Q: How can a helical minibinder cover a surface where oily side chains lie among acidic ones, without burying a charge that has no partner? That is the problem posed by this site on a thioredoxin domain-containing protein from Phocaeicola.

The target sequence is MDITGKIEEVNQSDSLLLVVFYADWSPHCEWIEPLLHEFEKPVNIVRVNIESNRKVADAYEIEIAPSFVLQRKGKMLWEKTGEVFPGELRDVIEMFKN

The starting binder is MSKEEKRRKKRLDRRLLRLAAKYGLEGFRLYKENKDKNAAEYVDEKFDEYIEEFFEEFDEILEEYGAEIDEESQEIIEDFLEMMDQFKEKFR

Folding the sequences together gives this model.
Amino acid sequence: MDITGKIEEVNQSDSLLLVVFYADWSPHCEWIEPLLHEFEKPVNIVRVNIESNRKVADAYEIEIAPSFVLQRKGKMLWEKTGEVFPGELRDVIEMFKN
Amino acid sequence: MSKEEKRRKKRLDRRLLRLAAKYGLEGFRLYKENKDKNAAEYVDEKFDEYIEEFFEEFDEILEEYGAEIDEESQEIIEDFLEMMDQFKEKFR
């Protein structure tokens, strides 16, 4: 299933979706995977390479990697451009999970 | 509406959403830091301050964009206020 299809599938549910935009050329993206590991079970995560998935990145108006969008049922709840602290991501996910 | 106006409107709405999330997180953290304390009056005062600051900045952003409240910005306000109220209710 492609990235657009996965996003649409999650959007049909009440589940939280974290969309993470990354680029192979960005040194700020090197430790995204360890950061995301904590959240793999409580949140659906979709990873978008902004170079190979330009149409998706453009639809979200993403210009800088890394970038983060938290959404539910297609509605954006929170976004962050650039790096995030683990505590910030944990707080925002906990805040919207209920 | 022109393509340029639609893009400007999207940027405005995203900026207002970021503002609501900023103060929502402050309220959420206030709740977490004080839920095991006898601090209800202090917490209520801080929630009121955050809500006031939200509206002050909200109005500044609208003025910067030359915009008025519309359906999308009203929904952001309503969602924010509901979220803050839910945090306060969890203390009780």
């Amino acid at each position: 299933m492609d990235i657009t299809g996965k996003i649409e599938e999650v959007n049909q549910s009440d589940s939280l979706l974290l969309v993470v935009f990354y680029a192979d050329w960005s040194p700020h993206c090197e430790w995204i995977e360890p950061l995301l590991h904590e959240f793999e079970k409580p949140v659906n995560i979709v990873r978008v390479n902004i170079e190979s998935n330009r149409k998706v990145a453009d639809a979200y108006e993403i210009e800088i990697a890394p970038s983060f969008v938290l959404q539910r049922k297609g509605k954006m709840l929170w976004e962050k451009t650039g790096e995030v602290f683990p505590g910030e991501l944990r707080d925002v996910i906990e805040m919207f999970k209920n | 509406m022109s393509k340029e106006e639609k893009r400007r409107k999207k940027r405005l709405d995203r900026r207002l959403l970021r503002l609501a999330a900023k103060y929502g997180l402050e309220g959420f953290r206030l709740y977490k830091e004080n839920k095991d304390k006898n601090a209800a009056e202090y917490v209520d005062e801080k929630f009121d301050e955050y809500i006031e600051e939200f509206f002050e900045e909200f109005d500044e952003i609208l003025e910067e964009y030359g915009a008025e409240i519309d359906e999308e910005s009203q929904e952001i306000i309503e969602d924010f206020l509901e979220m803050m109220d839910q945090f306060k209710e969890k203390f009780r």

A: The site includes a strand, Lys75 to Glu79, a nearby stretch from Ala59 to Ile62, and a helical face bearing Glu88, Asp91, Val92, Glu94, Met95 and Phe96. The binder meets it with its first and third helices. All structures and outcomes here come from a structure prediction model, with no experimental check.

Q: Step 1 is Lys6→Arg, in the binder's first helix, where the lysine has no lasting contact with the target. What happens?

A: The mutation is predicted to be harmless. Arginine finds no partner either, and the starting design remains the running best.

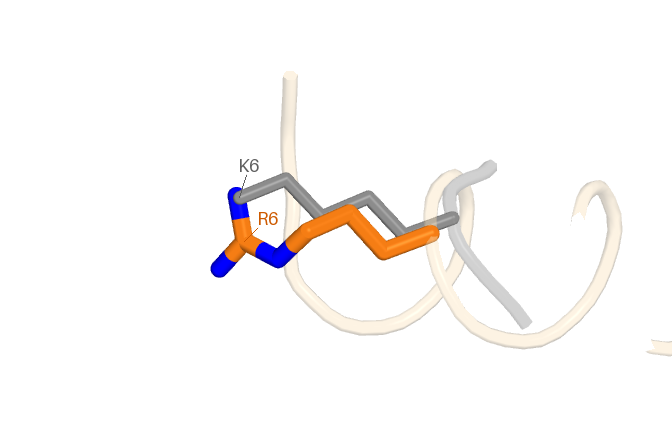
Lys6→Arg, with no target residue near enough to draw; close-ups show the old side chain in gray, the new in orange and target residues in blue. Each close-up shows one of several predicted models, with close polar atoms joined by dashes; the discussion ignores those that don't recur across predictions.

Q: Step 2 is Arg14→Gln. The binder's arginine hydrogen-bonds to the backbone of target Tyr60 and forms a salt bridge with Glu79.

A: Predicted affinity falls, and the mutation is dropped. The model cannot place this variant reliably, but neutral glutamine cannot form a salt bridge, which may explain the loss.

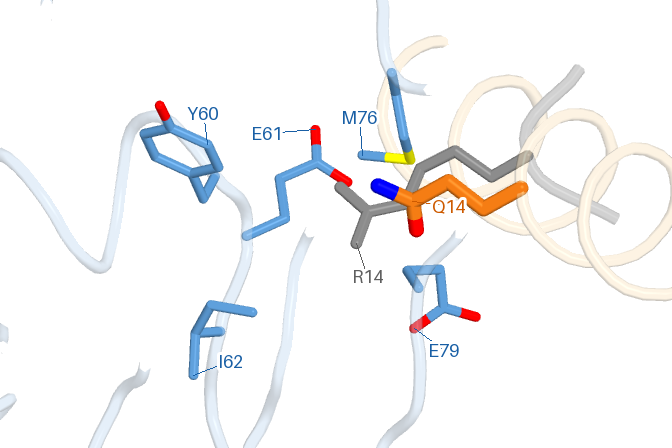
Arg14→Gln beside target Tyr60, Glu61, Ile62, Met76 and Glu79.

Q: Step 3 is Arg18→Asn + Lys22→Glu + Glu26→Lys + Phe28→Trp, all in the first helix. Arg18 lies against target Glu79 and pairs with its charge, Phe28 rests on Glu94 and Met95, and the other two make no steady contact.

A: The combination outperforms the start in silico and becomes the running best. Asn18 hydrogen-bonds to the backbone of Glu79, Trp28 extends its cover to Asp91, and positions 22 and 26 stay uninvolved. Binder Arg14 gains contact with target Met76, while binder Met83 loses Phe96. Bonding to the strand's backbone could help fix the helix in place, but no single mutation can take the credit.

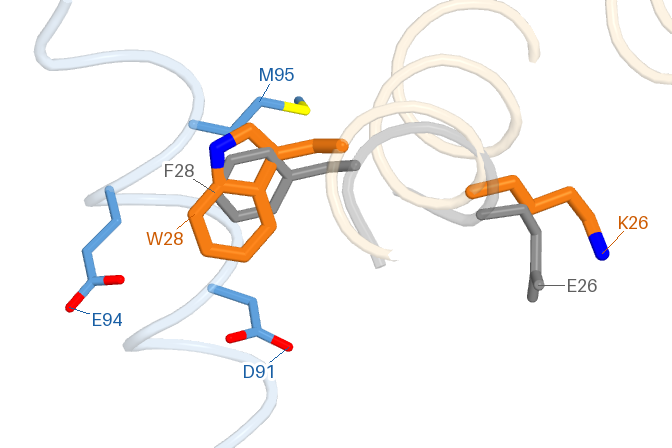
Phe28→Trp and Glu26→Lys, with target Asp91, Glu94 and Met95.

Q: What about step 4, Tyr31→Met? This first-helix tyrosine has no regular partner on the target.

A: Computed binding goes up, so Met31 joins the running best. It makes no steady contact either, though binder Asn18 now also rests against target Glu79. The effect may be indirect; the contacts do not really explain it.

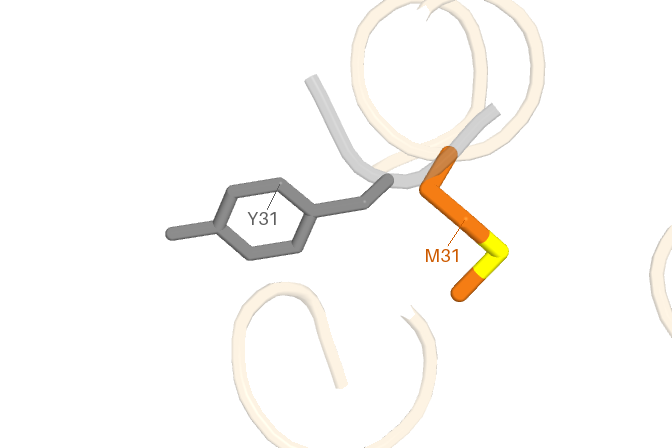
Tyr31→Met, with no target residue within drawing range.

Q: Step 5 is Asn18→Asp, changing the binder residue that leans on target Glu79 and bonds to its backbone.

A: Predicted affinity falls sharply, and Asn18 stays. Aspartate has nearly the same shape, but it lacks the amide hydrogen-bond donor and puts a negative charge near Glu79, so repulsion is a likely cause. Neighbouring contacts shift too: binder Arg14 loses Met76 and binder Ala21 loses Trp78.

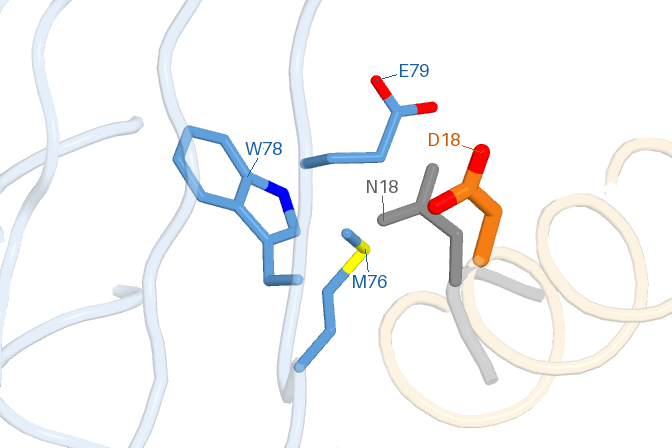
Asn18→Asp next to target Met76, Trp78 and Glu79.

Q: Step 6 is Gly24→Leu + Leu25→Phe + Asp79→Asn + Phe87→Gln. In the first helix, Gly24 grazes target Met95, and Leu25 sits against Asp91, Val92 and Met95. In the third, the binder's own Asp79 pairs with target Lys75, and Phe87 rests on Met95.

A: This variant is far less likely to bind, by the model, and is discarded. No dependable arrangement of the complex emerges. Added bulk at 24 and 25, a lost salt bridge and a polar group beside Met95 could each contribute, and their effects cannot be separated.

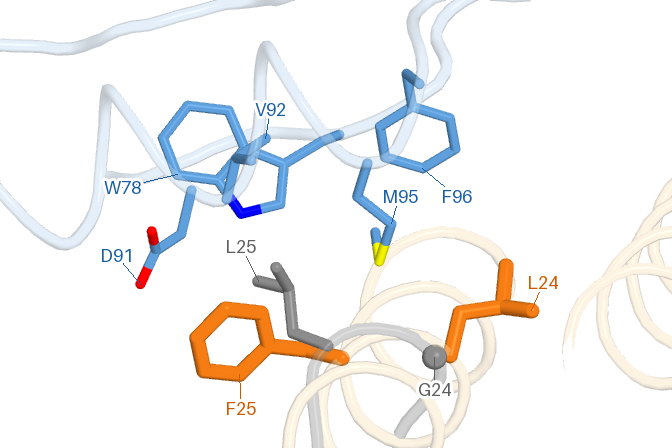
Leu25→Phe and Gly24→Leu, with target Trp78, Asp91, Val92, Met95 and Phe96.

Q: Step 7 is Leu17→Thr. This leucine in the binder's first helix touches Met76 on the target's strand.

A: It is predicted to be helpful, and Thr17 enters the running best. Threonine keeps the contact with Met76 and adds Leu77. A shorter, branched side chain may let the helix settle more snugly along the strand.

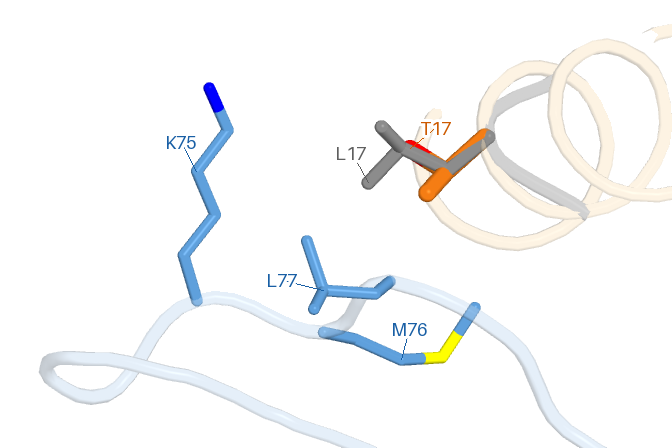
Leu17→Thr near target Lys75, Met76 and Leu77.

Q: Step 8 returns to Arg14→Gln in this newer binder, where the arginine touches target Met76 as well as bonding to the Tyr60 backbone and Glu79.

A: Computed binding goes down again, so Arg14 stays. Glutamine still touches Met76, but both the hydrogen bond and the salt bridge disappear. Contact with the methionine alone seems insufficient.

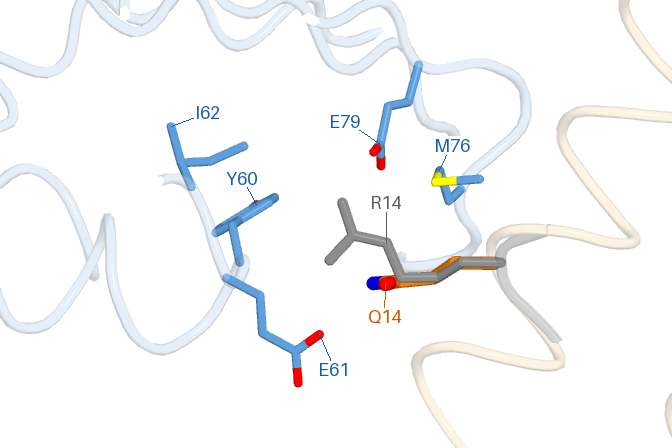
Arg14→Gln among target Tyr60, Glu61, Ile62, Met76 and Glu79.

Q: Step 9 is Leu25→Tyr by itself. The binder's leucine lies against target Asp91, Val92 and Met95.

A: The variant underperforms in silico by a wide margin and is set aside. Tyrosine lies against Glu88 and Asp91, giving up the nonpolar Val92 and Met95. Other contacts rearrange, with binder Ala21 losing Phe96 and binder Arg11 losing its salt bridge to Glu61. The ring is probably too large for the leucine's space and shifts the helix.

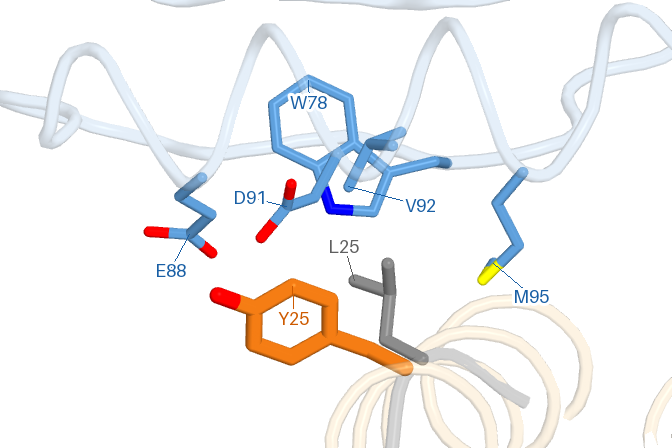
Leu25→Tyr with target Trp78, Glu88, Asp91, Val92 and Met95.

Q: How does step 10, Arg14→Lys, fare? Again the binder's arginine starts out engaging the Tyr60 backbone, Met76 and Glu79.

A: Predicted affinity holds about level, and the running best keeps arginine. Lysine preserves the backbone hydrogen bond, the Met76 contact and the salt bridge. Set beside glutamine, this suggests that the position needs a long, positive side chain, and either kind will serve.

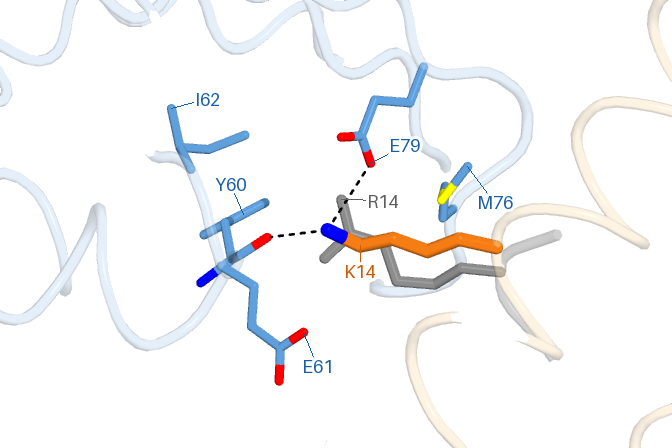
Arg14→Lys beside target Tyr60, Glu61, Ile62, Met76 and Glu79.

Q: Step 11 is Ala21→Tyr. This first-helix alanine nestles against the target's aromatic Trp78 and Phe96.

A: The mutation is predicted to be very harmful and is not kept. The model finds no trustworthy placement for the binder. Aromatic rings often pair well, but where a methyl group already reaches the target, there may be no room for a ring.

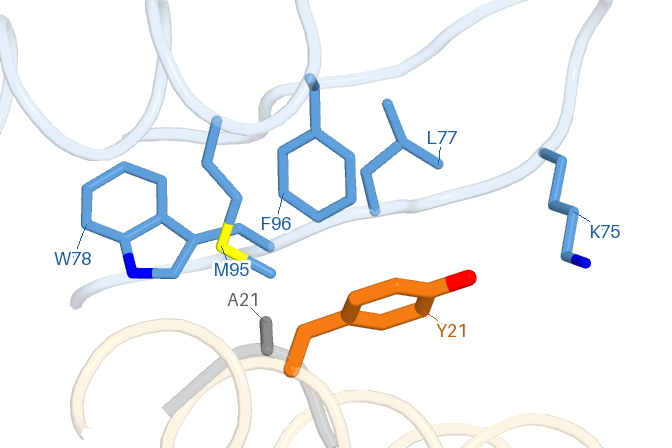
Ala21→Tyr with target Lys75, Leu77, Trp78, Met95 and Phe96.

Q: Step 12 is Lys32→Arg, further along the same helix. In the running best, this lysine only brushes target Asp91 and Glu94.

A: Computed binding is essentially unchanged, and Lys32 stays. Arginine does form a salt bridge with Asp91, but an ion pair at the edge of an interface competes with water and may add little.

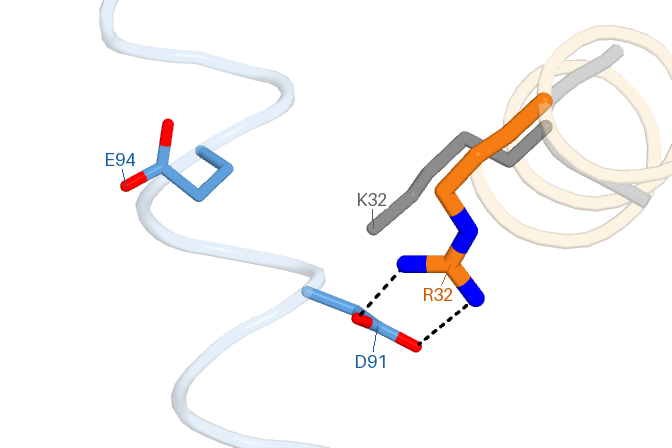
Lys32→Arg near target Asp91 and Glu94.

Q: Step 13 is Ala21→Leu, putting an aliphatic side chain where the binder's alanine meets target Trp78 and Phe96.

A: Predicted affinity falls steeply, so alanine remains. The binder's placement is again uncertain. Leucine is chemically suited to nonpolar neighbours, which points to size as the likely trouble.

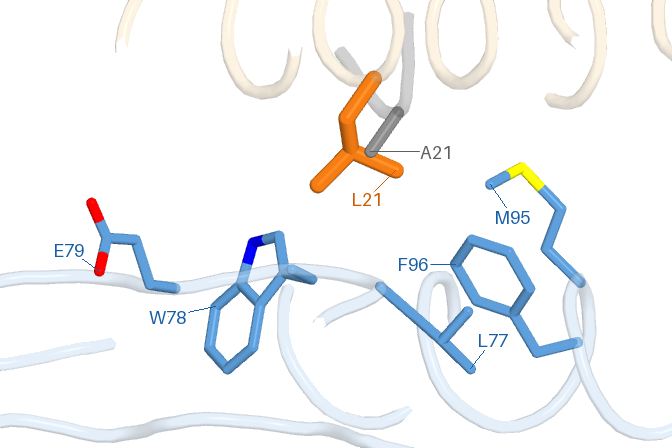
Ala21→Leu with target Leu77, Trp78, Glu79, Met95 and Phe96.

Q: And step 14, Ala21→Arg, which brings a flexible, charged side chain to that same contact with Trp78 and Phe96?

A: By the model, it is much less likely to bind, and it is rejected. No reliable complex is predicted. Aromatic, aliphatic and charged replacements share only their greater bulk, so the helix probably needs to approach the target closely here.

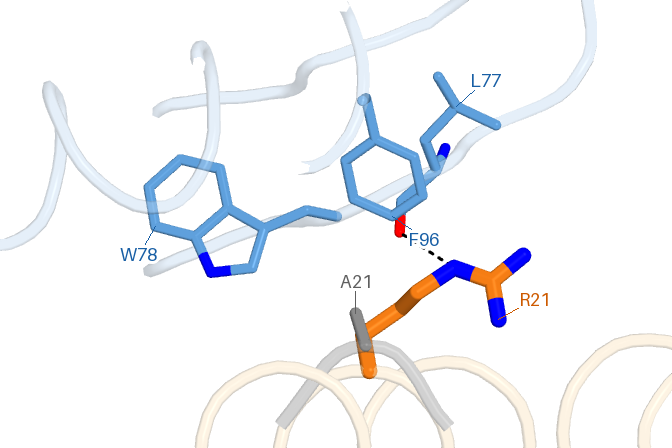
Ala21→Arg facing target Leu77, Trp78 and Phe96.

Q: Step 15 is Arg14→Tyr, replacing the binder's link to the Tyr60 backbone, Met76 and Glu79 with a polar aromatic.

A: It underperforms the running best in silico and is not adopted. Like glutamine, tyrosine retains only the Met76 contact, and binder Arg11 also loses its salt bridge with Glu61. A neutral hydroxyl apparently cannot stand in for the positive group.

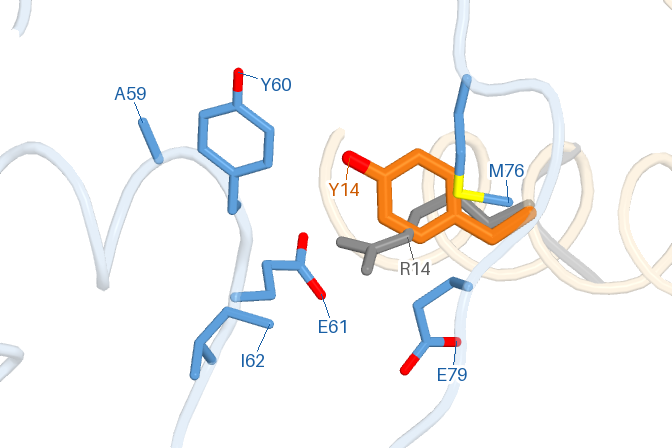
Arg14→Tyr among target Ala59, Tyr60, Glu61, Ile62, Met76 and Glu79.

Q: Step 16 is Arg11→Lys, about a turn earlier in the binder's helix, where the arginine pairs with Glu61 in a target loop.

A: This is predicted to be harmless, and the running best stays as it is. Lysine makes only a glancing contact with Glu61, so that particular salt bridge seems to contribute little.

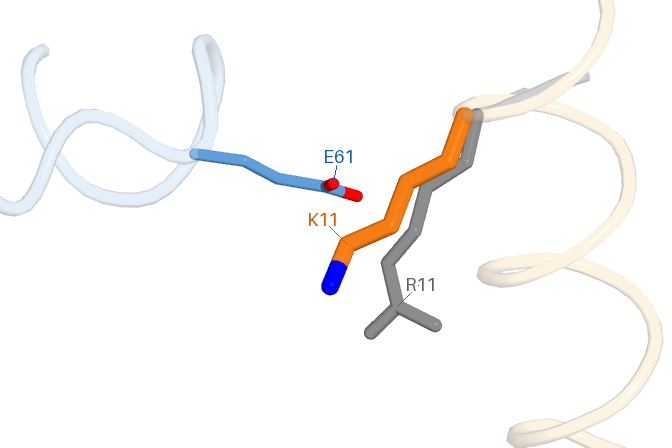
Arg11→Lys beside target Glu61.

Q: Step 17 is Arg11→Asn + Ala21→Leu + Gly24→Glu + Leu25→Met. On the target, Arg11 pairs with Glu61, Ala21 meets Trp78 and Phe96, Gly24 skims Met95, and Leu25 contacts Asp91, Val92 and Met95.

A: Computed binding goes down drastically, and none of these is carried forward. The model cannot settle the binder in place. Ala21→Leu caused a large predicted loss alone and could be sufficient here, so little can be inferred about the other three.

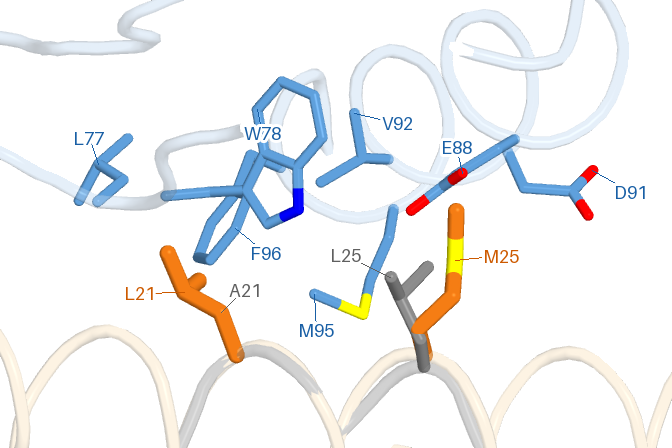
Ala21→Leu and Leu25→Met laid onto the earlier design's pose, with target Leu77, Trp78, Glu88, Asp91, Val92, Met95 and Phe96.

Q: Step 18 is Trp28→Phe, restoring the binder's original residue. The tryptophan spreads over target Asp91, Glu94 and Met95.

A: Predicted affinity hardly moves, and Trp28 is retained. Phenylalanine still covers Glu94 and Met95, although it no longer reaches Asp91 and binder Arg29 stops resting against that residue. Either ring appears adequate, which hints that the gain in step 3 owed more to the other mutations.

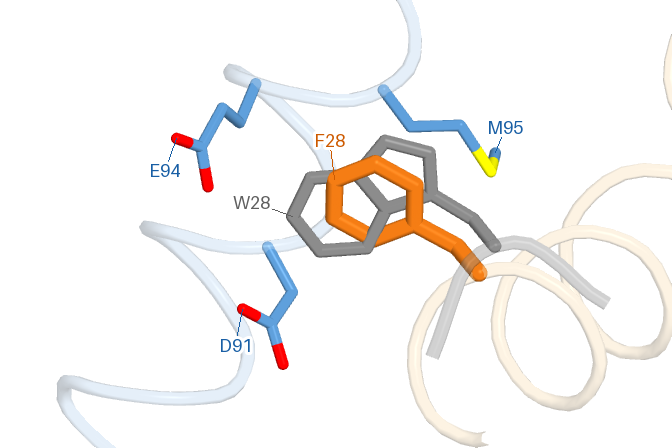
Trp28→Phe over target Asp91, Glu94 and Met95.

Q: Step 19 is Lys32→Tyr, at the binder position in light contact with target Asp91 and Glu94.

A: The variant performs about equally in silico, and lysine stays. Tyrosine makes no lasting contact with the target. Since neither gaining a salt bridge nor removing the charge matters much, this position looks peripheral.

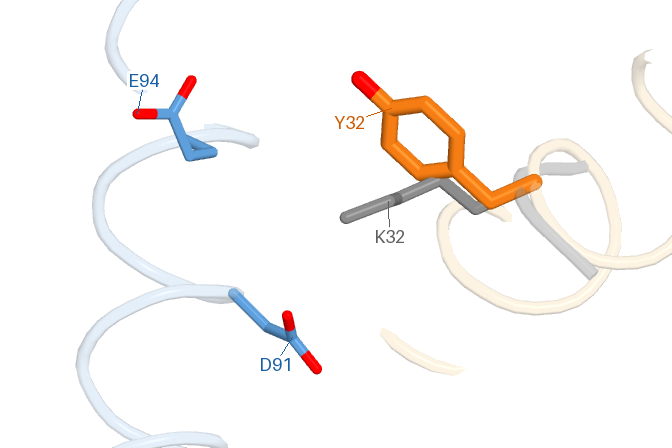
Lys32→Tyr near target Asp91 and Glu94.

Q: Which design is best overall?

A: The one from step 7, carrying Leu17→Thr + Arg18→Asn + Lys22→Glu + Glu26→Lys + Phe28→Trp + Tyr31→Met. It far outperforms the start in silico, and the model is confident about its interface.

Its sequence is MSKEEKRRKKRLDRRLTNLAAEYGLKGWRLMKENKDKNAAEYVDEKFDEYIEEFFEEFDEILEEYGAEIDEESQEIIEDFLEMMDQFKEKFR

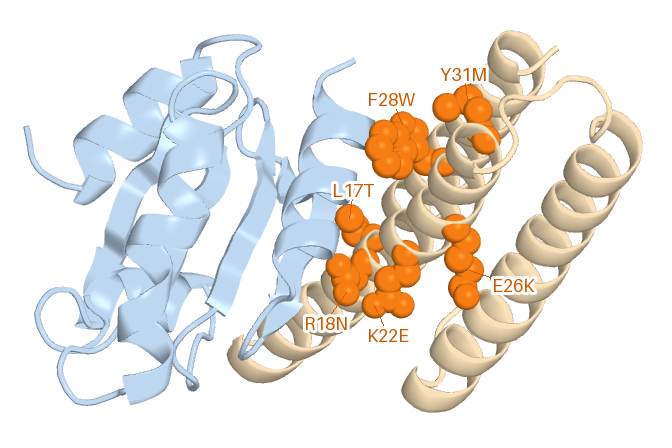
The whole final complex, with the target in pale blue, the binder in pale orange and side chains that differ from the start as orange spheres.

Q: What, then, does this target want from a binder?

A: The predictions favor a helix lying close along the target's strand and helical face, with binder positions 14, 17, 18, 21 and 25 at the heart of the interface. Position 14 wants arginine or lysine, to reach Glu79 and the Tyr60 backbone. Threonine is preferred to leucine at 17, against Met76 and Leu77, and asparagine suits 18, where it bonds to the Glu79 backbone. Alanine fits at 21, against Trp78 and Phe96, and leucine at 25, against Val92 and Met95.

Around that core, either phenylalanine or tryptophan serves at 28. Methionine is favored over tyrosine at 31 for unclear reasons, while 6, 11 and 32 tolerate the swaps tried. From the third helix, binder Glu75 and Asp79 pair with target Lys75, and Met83 and Phe87 rest on Met95, though none is tested alone.

The predictions argue against a neutral residue at 14, a negative charge at 18, extra bulk at 21 and a large ring such as tyrosine at 25.